A binder for the YwqK family antitoxin of Hahella sp. KA22 faced a surface of mixed chemistry. A helix with exposed hydrophobic and basic side chains lay alongside polar turns and an acidic loop, and covering such a surface means shielding nonpolar groups from water without stranding the charges beside them.

The target sequence was: MRKGSAMSQIDESLLEFNDDDLLVFEGKPYTGETFLNYAGGNIKRAMSYDNGLPSGCCKEWYESGQLKREWLAVRSQGASEEKQYYENGVTLSIRLTEHNIETSYEKYNESGELVEQRKLEANSPMAKVLERMRNVHA

The starting design, a 64-residue helical minibinder, was: MTEKEYLQELLKSPDESVRILGYAYKLEEEGEISEEELETIERSTADFREARRIRRKIERLRRR

All structures and binding changes described here were computed from predicted interfaces, not measured.

The binder's second helix initially ran along target V129, R132 and M133, with its first turn against target H99 and N100. The following loop and third helix met target P125, M126 and K128.

Round 1 introduced E30M and E32Q, and computed binding fell sharply. Binder E30 had formed a salt bridge with target R132, and the backbone of loop residue E32 had hydrogen-bonded to target K128. The variant had no reliable placement, but removing two acids beside these basic residues plausibly cost electrostatic attraction.

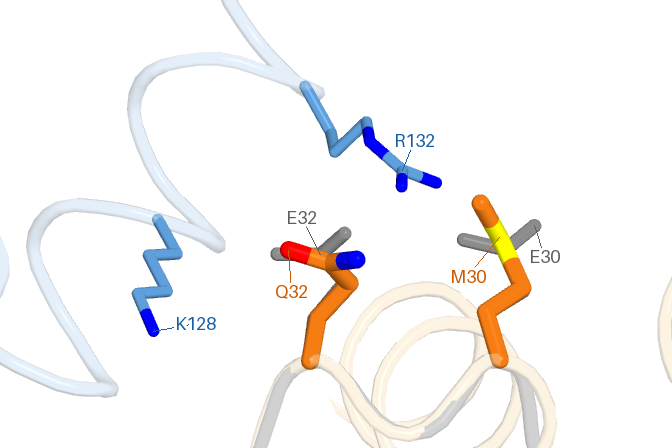
E30M and E32Q overlaid on the earlier pose near target K128 and R132, with old side chains gray, new ones orange and target residues blue. In every panel, a dashed line is a polar contact in that particular model; the discussion ignores those that don't recur across predictions.

Round 2 combined S17T, R19A, I20Q and E30D in the second helix and was predicted to bind much worse. T17 and D30 preserved their bonds to target N100 and R132, but A19 scarcely reached target M133. Q20 hydrogen-bonded to the backbone of target H99 and N100, yet set a polar amide against target I101, V129 and M133, probably a poor substitute for isoleucine.

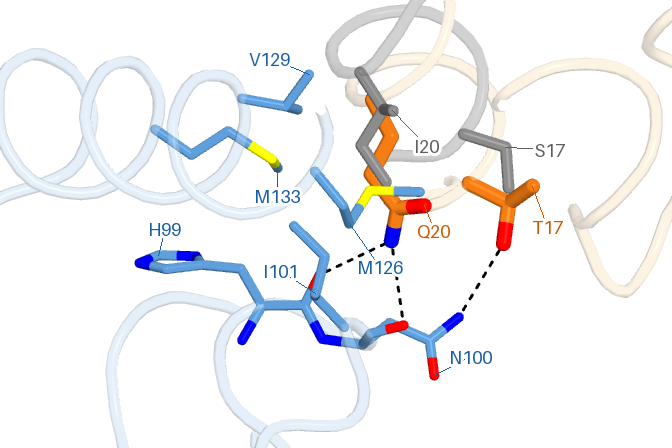
I20Q and S17T among target H99, N100, I101, V129 and M133.

With E16D, R19L, I20V and K26F in round 3, the modelled interface deteriorated. The binder shifted, and V20 touched target M126 instead of the cluster that isoleucine had covered. D16 lost target H99 and M133, although L19 still lay against the latter. Shortening positions 16 and 20 together may have loosened the fit.

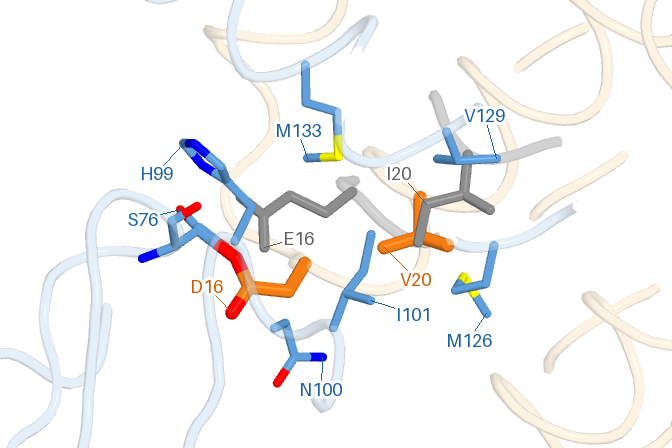
I20V and E16D near target H99, N100, M126 and M133.

Round 4 brought E16P, T45I, D47S and A51V, leaving computed binding about level. Proline, often tolerated at the start of a helix, kept only the contact with target N100. Binder S47 gained a hydrogen bond to target D21, while I45 and V51 made no lasting contact. Gains and losses may have cancelled, and the starting design was retained.

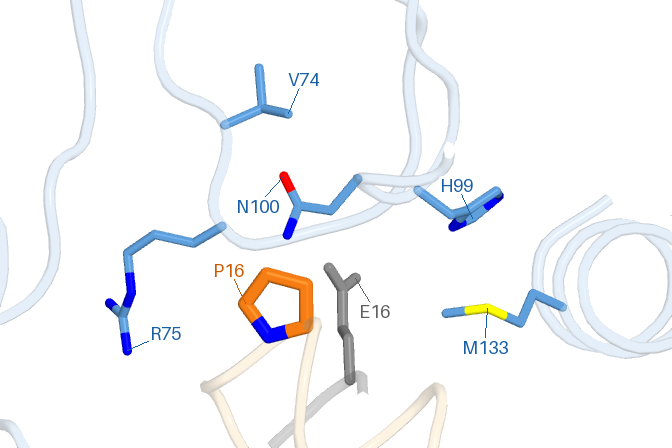
E16P beside target H99, N100 and M133.

R19I, K26Y, L27W and E30W, in round 5, were predicted to destabilize the complex severely. No dependable pose emerged. Binder L27 had nestled against target K128, V129 and R132, and three aromatic rings may have crowded this stretch while also removing the E30 salt bridge.

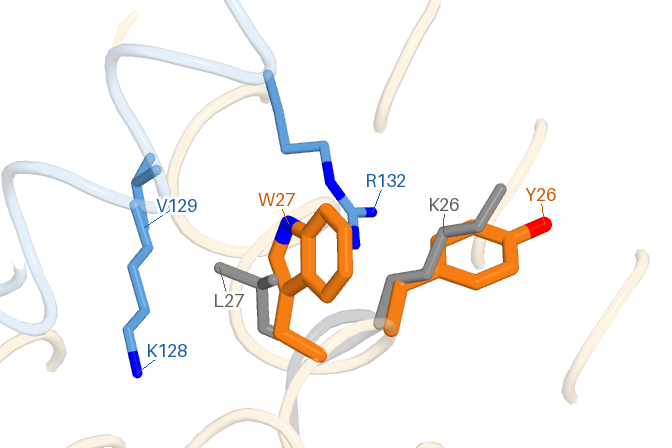
L27W and K26Y overlaid on the earlier pose at target K128, V129 and R132.

Round 6 tested E16R, S17Y, L27E and E37Q, and computed binding dropped steeply. The binding mode became uncertain. Likely liabilities included a tyrosine where a small serine had bonded to target N100, and a carboxylate where leucine had covered target V129.

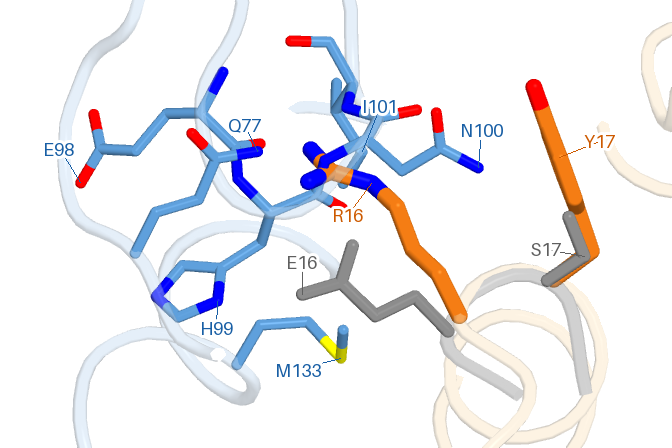
E16R and S17Y overlaid on the earlier pose near target H99 and N100.

In round 7, Y23F and S34T left the modelled interface essentially unchanged in quality. Binder F23 lay against target R132 and M133, as tyrosine had, and also reached V136, suggesting that the ring mattered more than its hydroxyl. Loop position 34 stayed clear of the target. Neither mutation was kept.

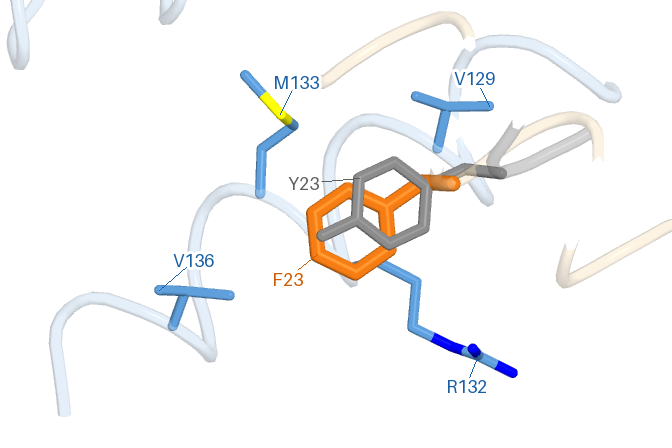
Y23F against target R132, M133 and V136.

Round 8, with E16L, Y23W, L27R and E37T, was predicted to diminish binding greatly. The variant could not be placed with confidence. Arginine at 27 would have brought positive charge between target K128 and R132, and tryptophan may have outgrown the space at 23, though neither was tested alone.

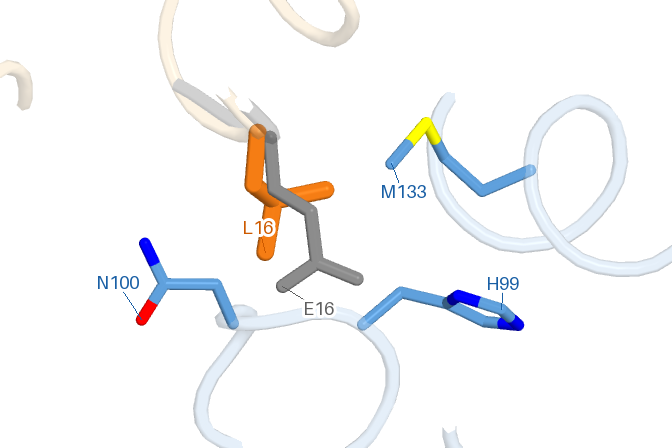
E16L overlaid on the earlier pose near target H99, N100 and M133.

Round 9 made D15N, S17D, K26Q and T40E, and computed binding went up. Binder K26 had stood close to the like charge of target R132, whereas Q26 hydrogen-bonded to it. D17 preserved the bond to target N100, and N15 and E40 had no steady partners. Relief of repulsion was the likeliest explanation, and all four mutations passed into the best design so far.

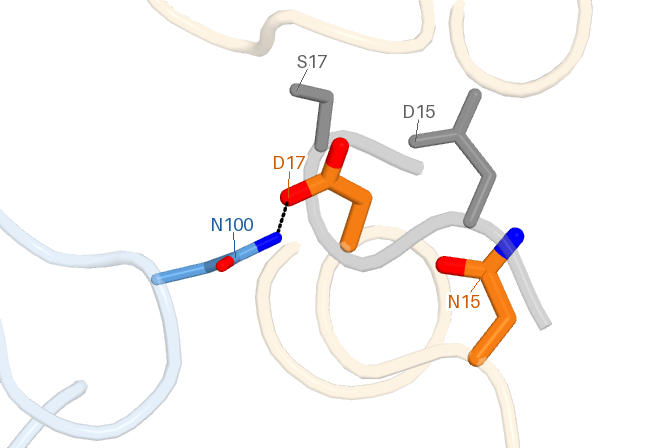
S17D and D15N with target N100.

D47S and E50I followed in round 10 and were predicted to boost binding. Neither acid had made steady contact. Now loop residue S47 hydrogen-bonded to target D21, and I50, in the fourth helix, rested against target D20 and D21. Binder R53 also paired with target D20. Removing negative charge probably eased the approach to this acidic loop, although D47S had brought no net gain in round 4's combination. Both were kept.

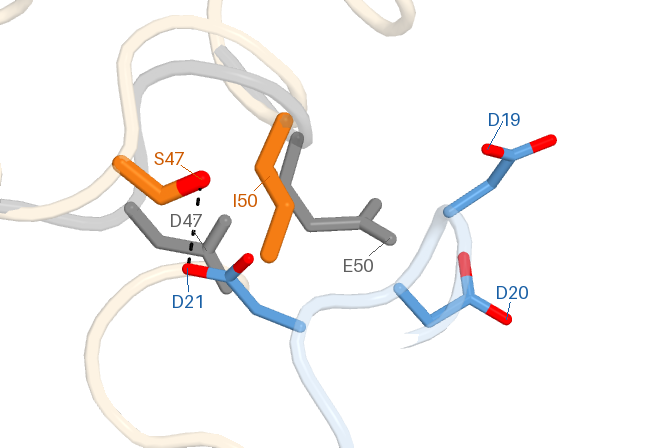
E50I and D47S by target D19, D20 and D21, with the old binder laid onto the new pose.

Round 11 applied E16D, Y23K, E30F and I33L, and the modelled interface deteriorated badly. No trustworthy pose remained to inspect. Lysine at 23 and phenylalanine at 30 would together have exchanged a salt bridge to target R132 for a nearby positive charge, a plausible source of the loss.

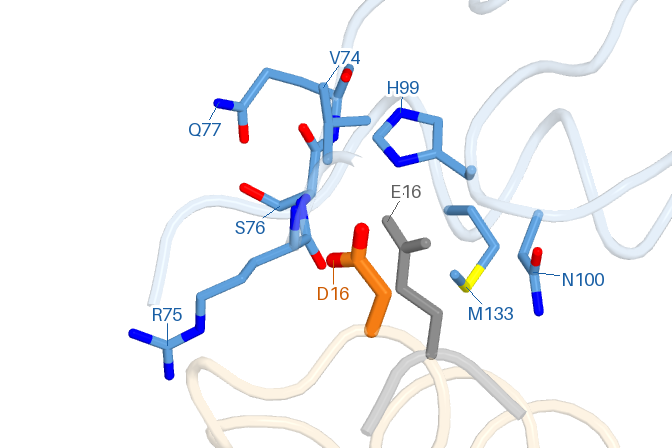
E16D overlaid on the earlier pose near target H99, N100 and M133.

The round 12 variant, carrying L27I, E30K, E37K and R49Q, was predicted to bind far worse. The binder moved, and I27 met target P125 instead of K128, V129 and R132. Neither lysine held a contact, while Q49 leaned on target F17. The two charge reversals probably disfavored the position along the basic target helix.

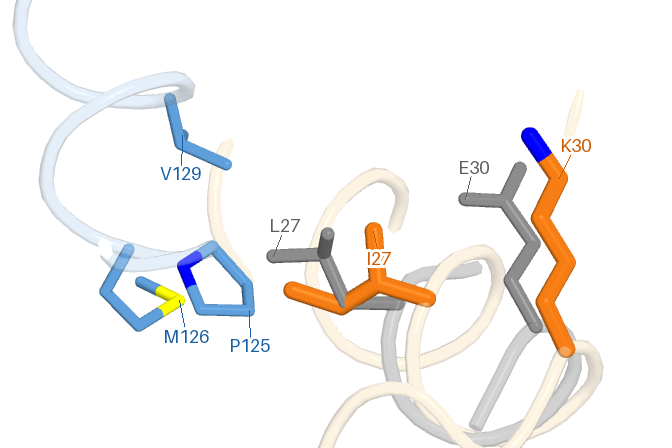
L27I and E30K near target P125, M126 and V129, with the old binder laid onto the new pose.

After L27Q, I33L, E37V and S47G in round 13, computed binding went down markedly. V37 still covered target P125, but Q27 only grazed target R132 and L33 left P125. Binder E32 lost its hydrogen bond and salt bridge to target K128, and G47 no longer bonded to target D21. The hydrophobic pair at 27 and 33 may have helped hold the intervening loop against the target.

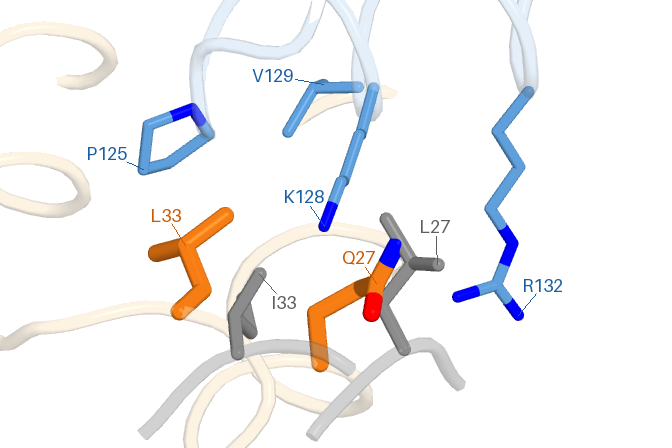
L27Q and I33L near target P125, K128, V129 and R132.

Round 14 paired A24R with I41L and was predicted to destabilize the complex. Binder L41 touched target P125 and M126 just as isoleucine had, and R24, like alanine, only skimmed the target near V129. The contacts offered little explanation, though a large cation may have been unwelcome at this hydrophobic edge.

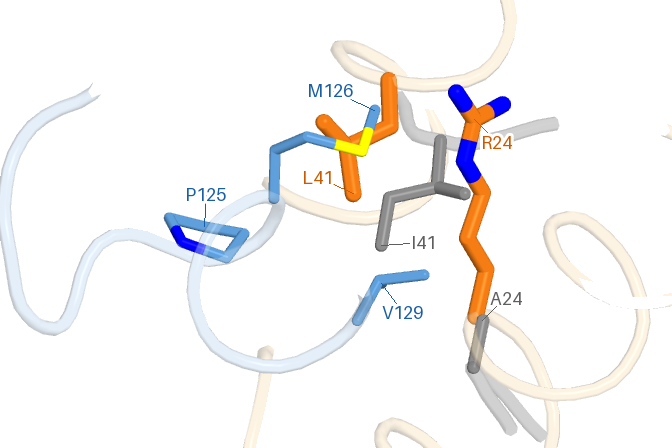
I41L and A24R near target P125, M126 and V129.

With E9K, K12R, E28L and R64Q in round 15, the modelled interface improved. In the first helix, K9 formed a salt bridge with target D20, where glutamate had made no contact. The other three stayed off the interface. Binder P14 settled against target L53, and binder N15 and V18 engaged target D21, while S47 lost its bond there and I50 and R53 let go of target D20. The charge reversal probably contributed, and all four mutations entered the best design so far.

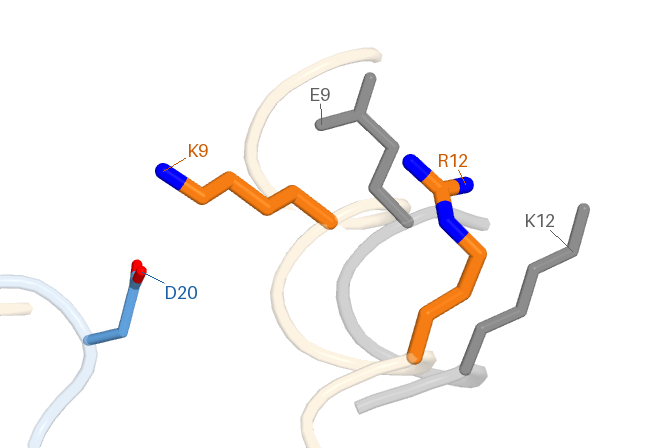
E9K and K12R with target D20.

P14Y and E16Q, in round 16, sent computed binding sharply down. Binder Y14 merely brushed target L53, against which proline had packed. Q16 hydrogen-bonded to the backbone of target S76 instead of to H99, and lost target M133. Since position 16 had earlier tolerated proline, losing the rigid loop residue at 14 may have mattered as well.

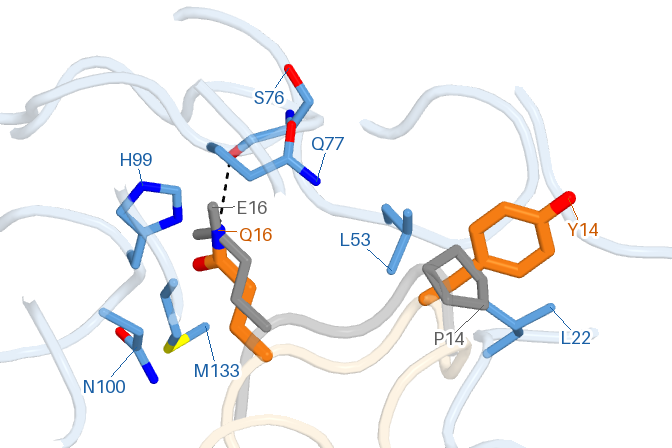
E16Q and P14Y near target L53, S76, H99, N100 and M133.

Round 17 introduced D17Y, L27Y, E30R and E32T, which were predicted to diminish binding severely. In a shifted pose, Y17 lost the hydrogen bond to target N100, and Y27 retained only target V129. R30 and T32 found no partners, so their salt bridges to target R132 and K128 disappeared, probably a major cost.

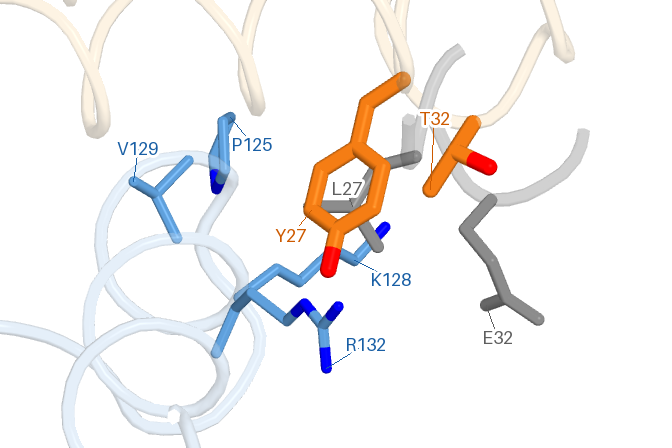
L27Y and E32T near target K128, V129 and R132.

For D17M, Q26Y, E37R and R49D in round 18, the modelled interface deteriorated greatly. The binder was displaced, with M17 and Y26 no longer hydrogen-bonding to target N100 and R132. Binder R37 approached the like charge of target R118. D49 gave up arginine's packing on target F17 and salt bridge to target D21. Both charge reversals appeared to oppose the local target charge.

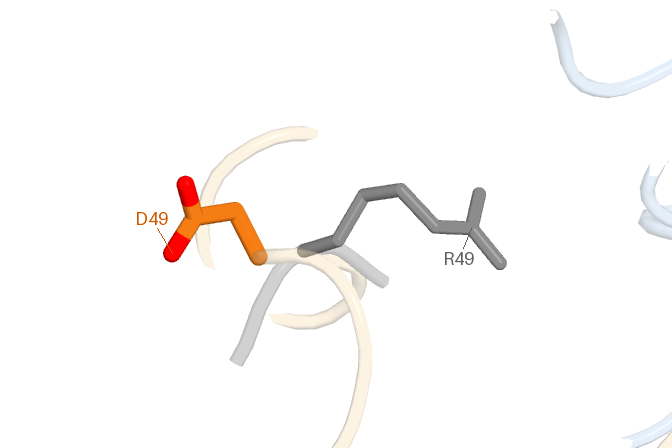
R49D, with the old binder laid onto the new pose and no target residue close enough to draw.

Round 19 combined E30Q and R53E and was predicted to bind much worse. Binder Q30 still reached target R132, but through a hydrogen bond in place of a salt bridge. Binder E53 lost the pairing that arginine had made with target D21. Weakened charge complementarity at both sites was the probable cause, though their shares could not be separated.

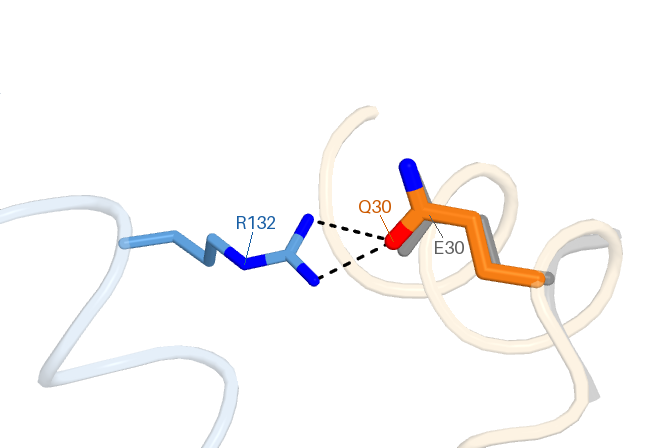
E30Q beside target R132.

The best design overall came from round 15 and carried the mutations of rounds 9, 10 and 15. It had a confidently modelled interface and was predicted to bind far better than the start.

Its sequence was: MTEKEYLQKLLRSPNEDVRILGYAYQLLEEGEISEEELEEIERSTASFRIARRIRRKIERLRRQ

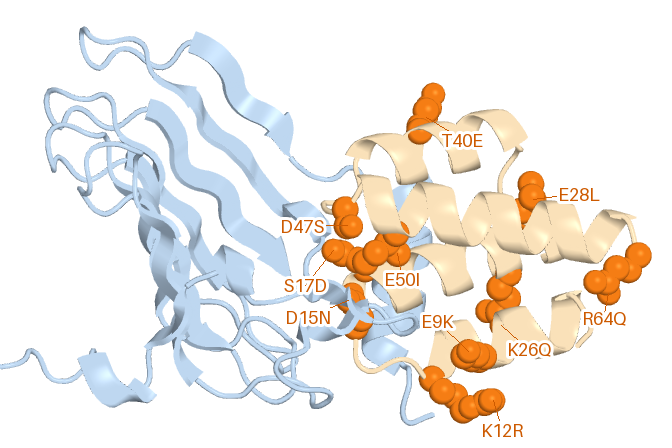
The final complex, with the target pale blue, the binder pale orange and side chains changed from the start as orange spheres.

Because mutations always came in groups, the preferences at single positions remained inferences. The predictions favored a hydrophobic core of binder I20 and L27 over target I101, V129 and M133, a tyrosine or phenylalanine at 23, and I33 and I41 against target P125. Every variant that replaced I20 or L27 lost computed binding, even when the substitute was similar.

Around that core, the predictions favored matching the local charge. Target R132 and K128 were best served by binder glutamates at 30 and 32 and a neutral glutamine at 26, and no variant lacking E30 held its ground. The acidic loop at target D20 and D21 suited binder K9, R49 and R53, with uncharged residues at 47 and 50. Near target H99 and N100, the favored arrangement was E16 and a small hydrogen-bonding serine or aspartate at 17, preceded by P14 against target L53. The features to avoid were cations facing the basic helix, acids facing the acidic loop, polar groups in the core, and bulky rings at 14, 17, 26, 27 or 30.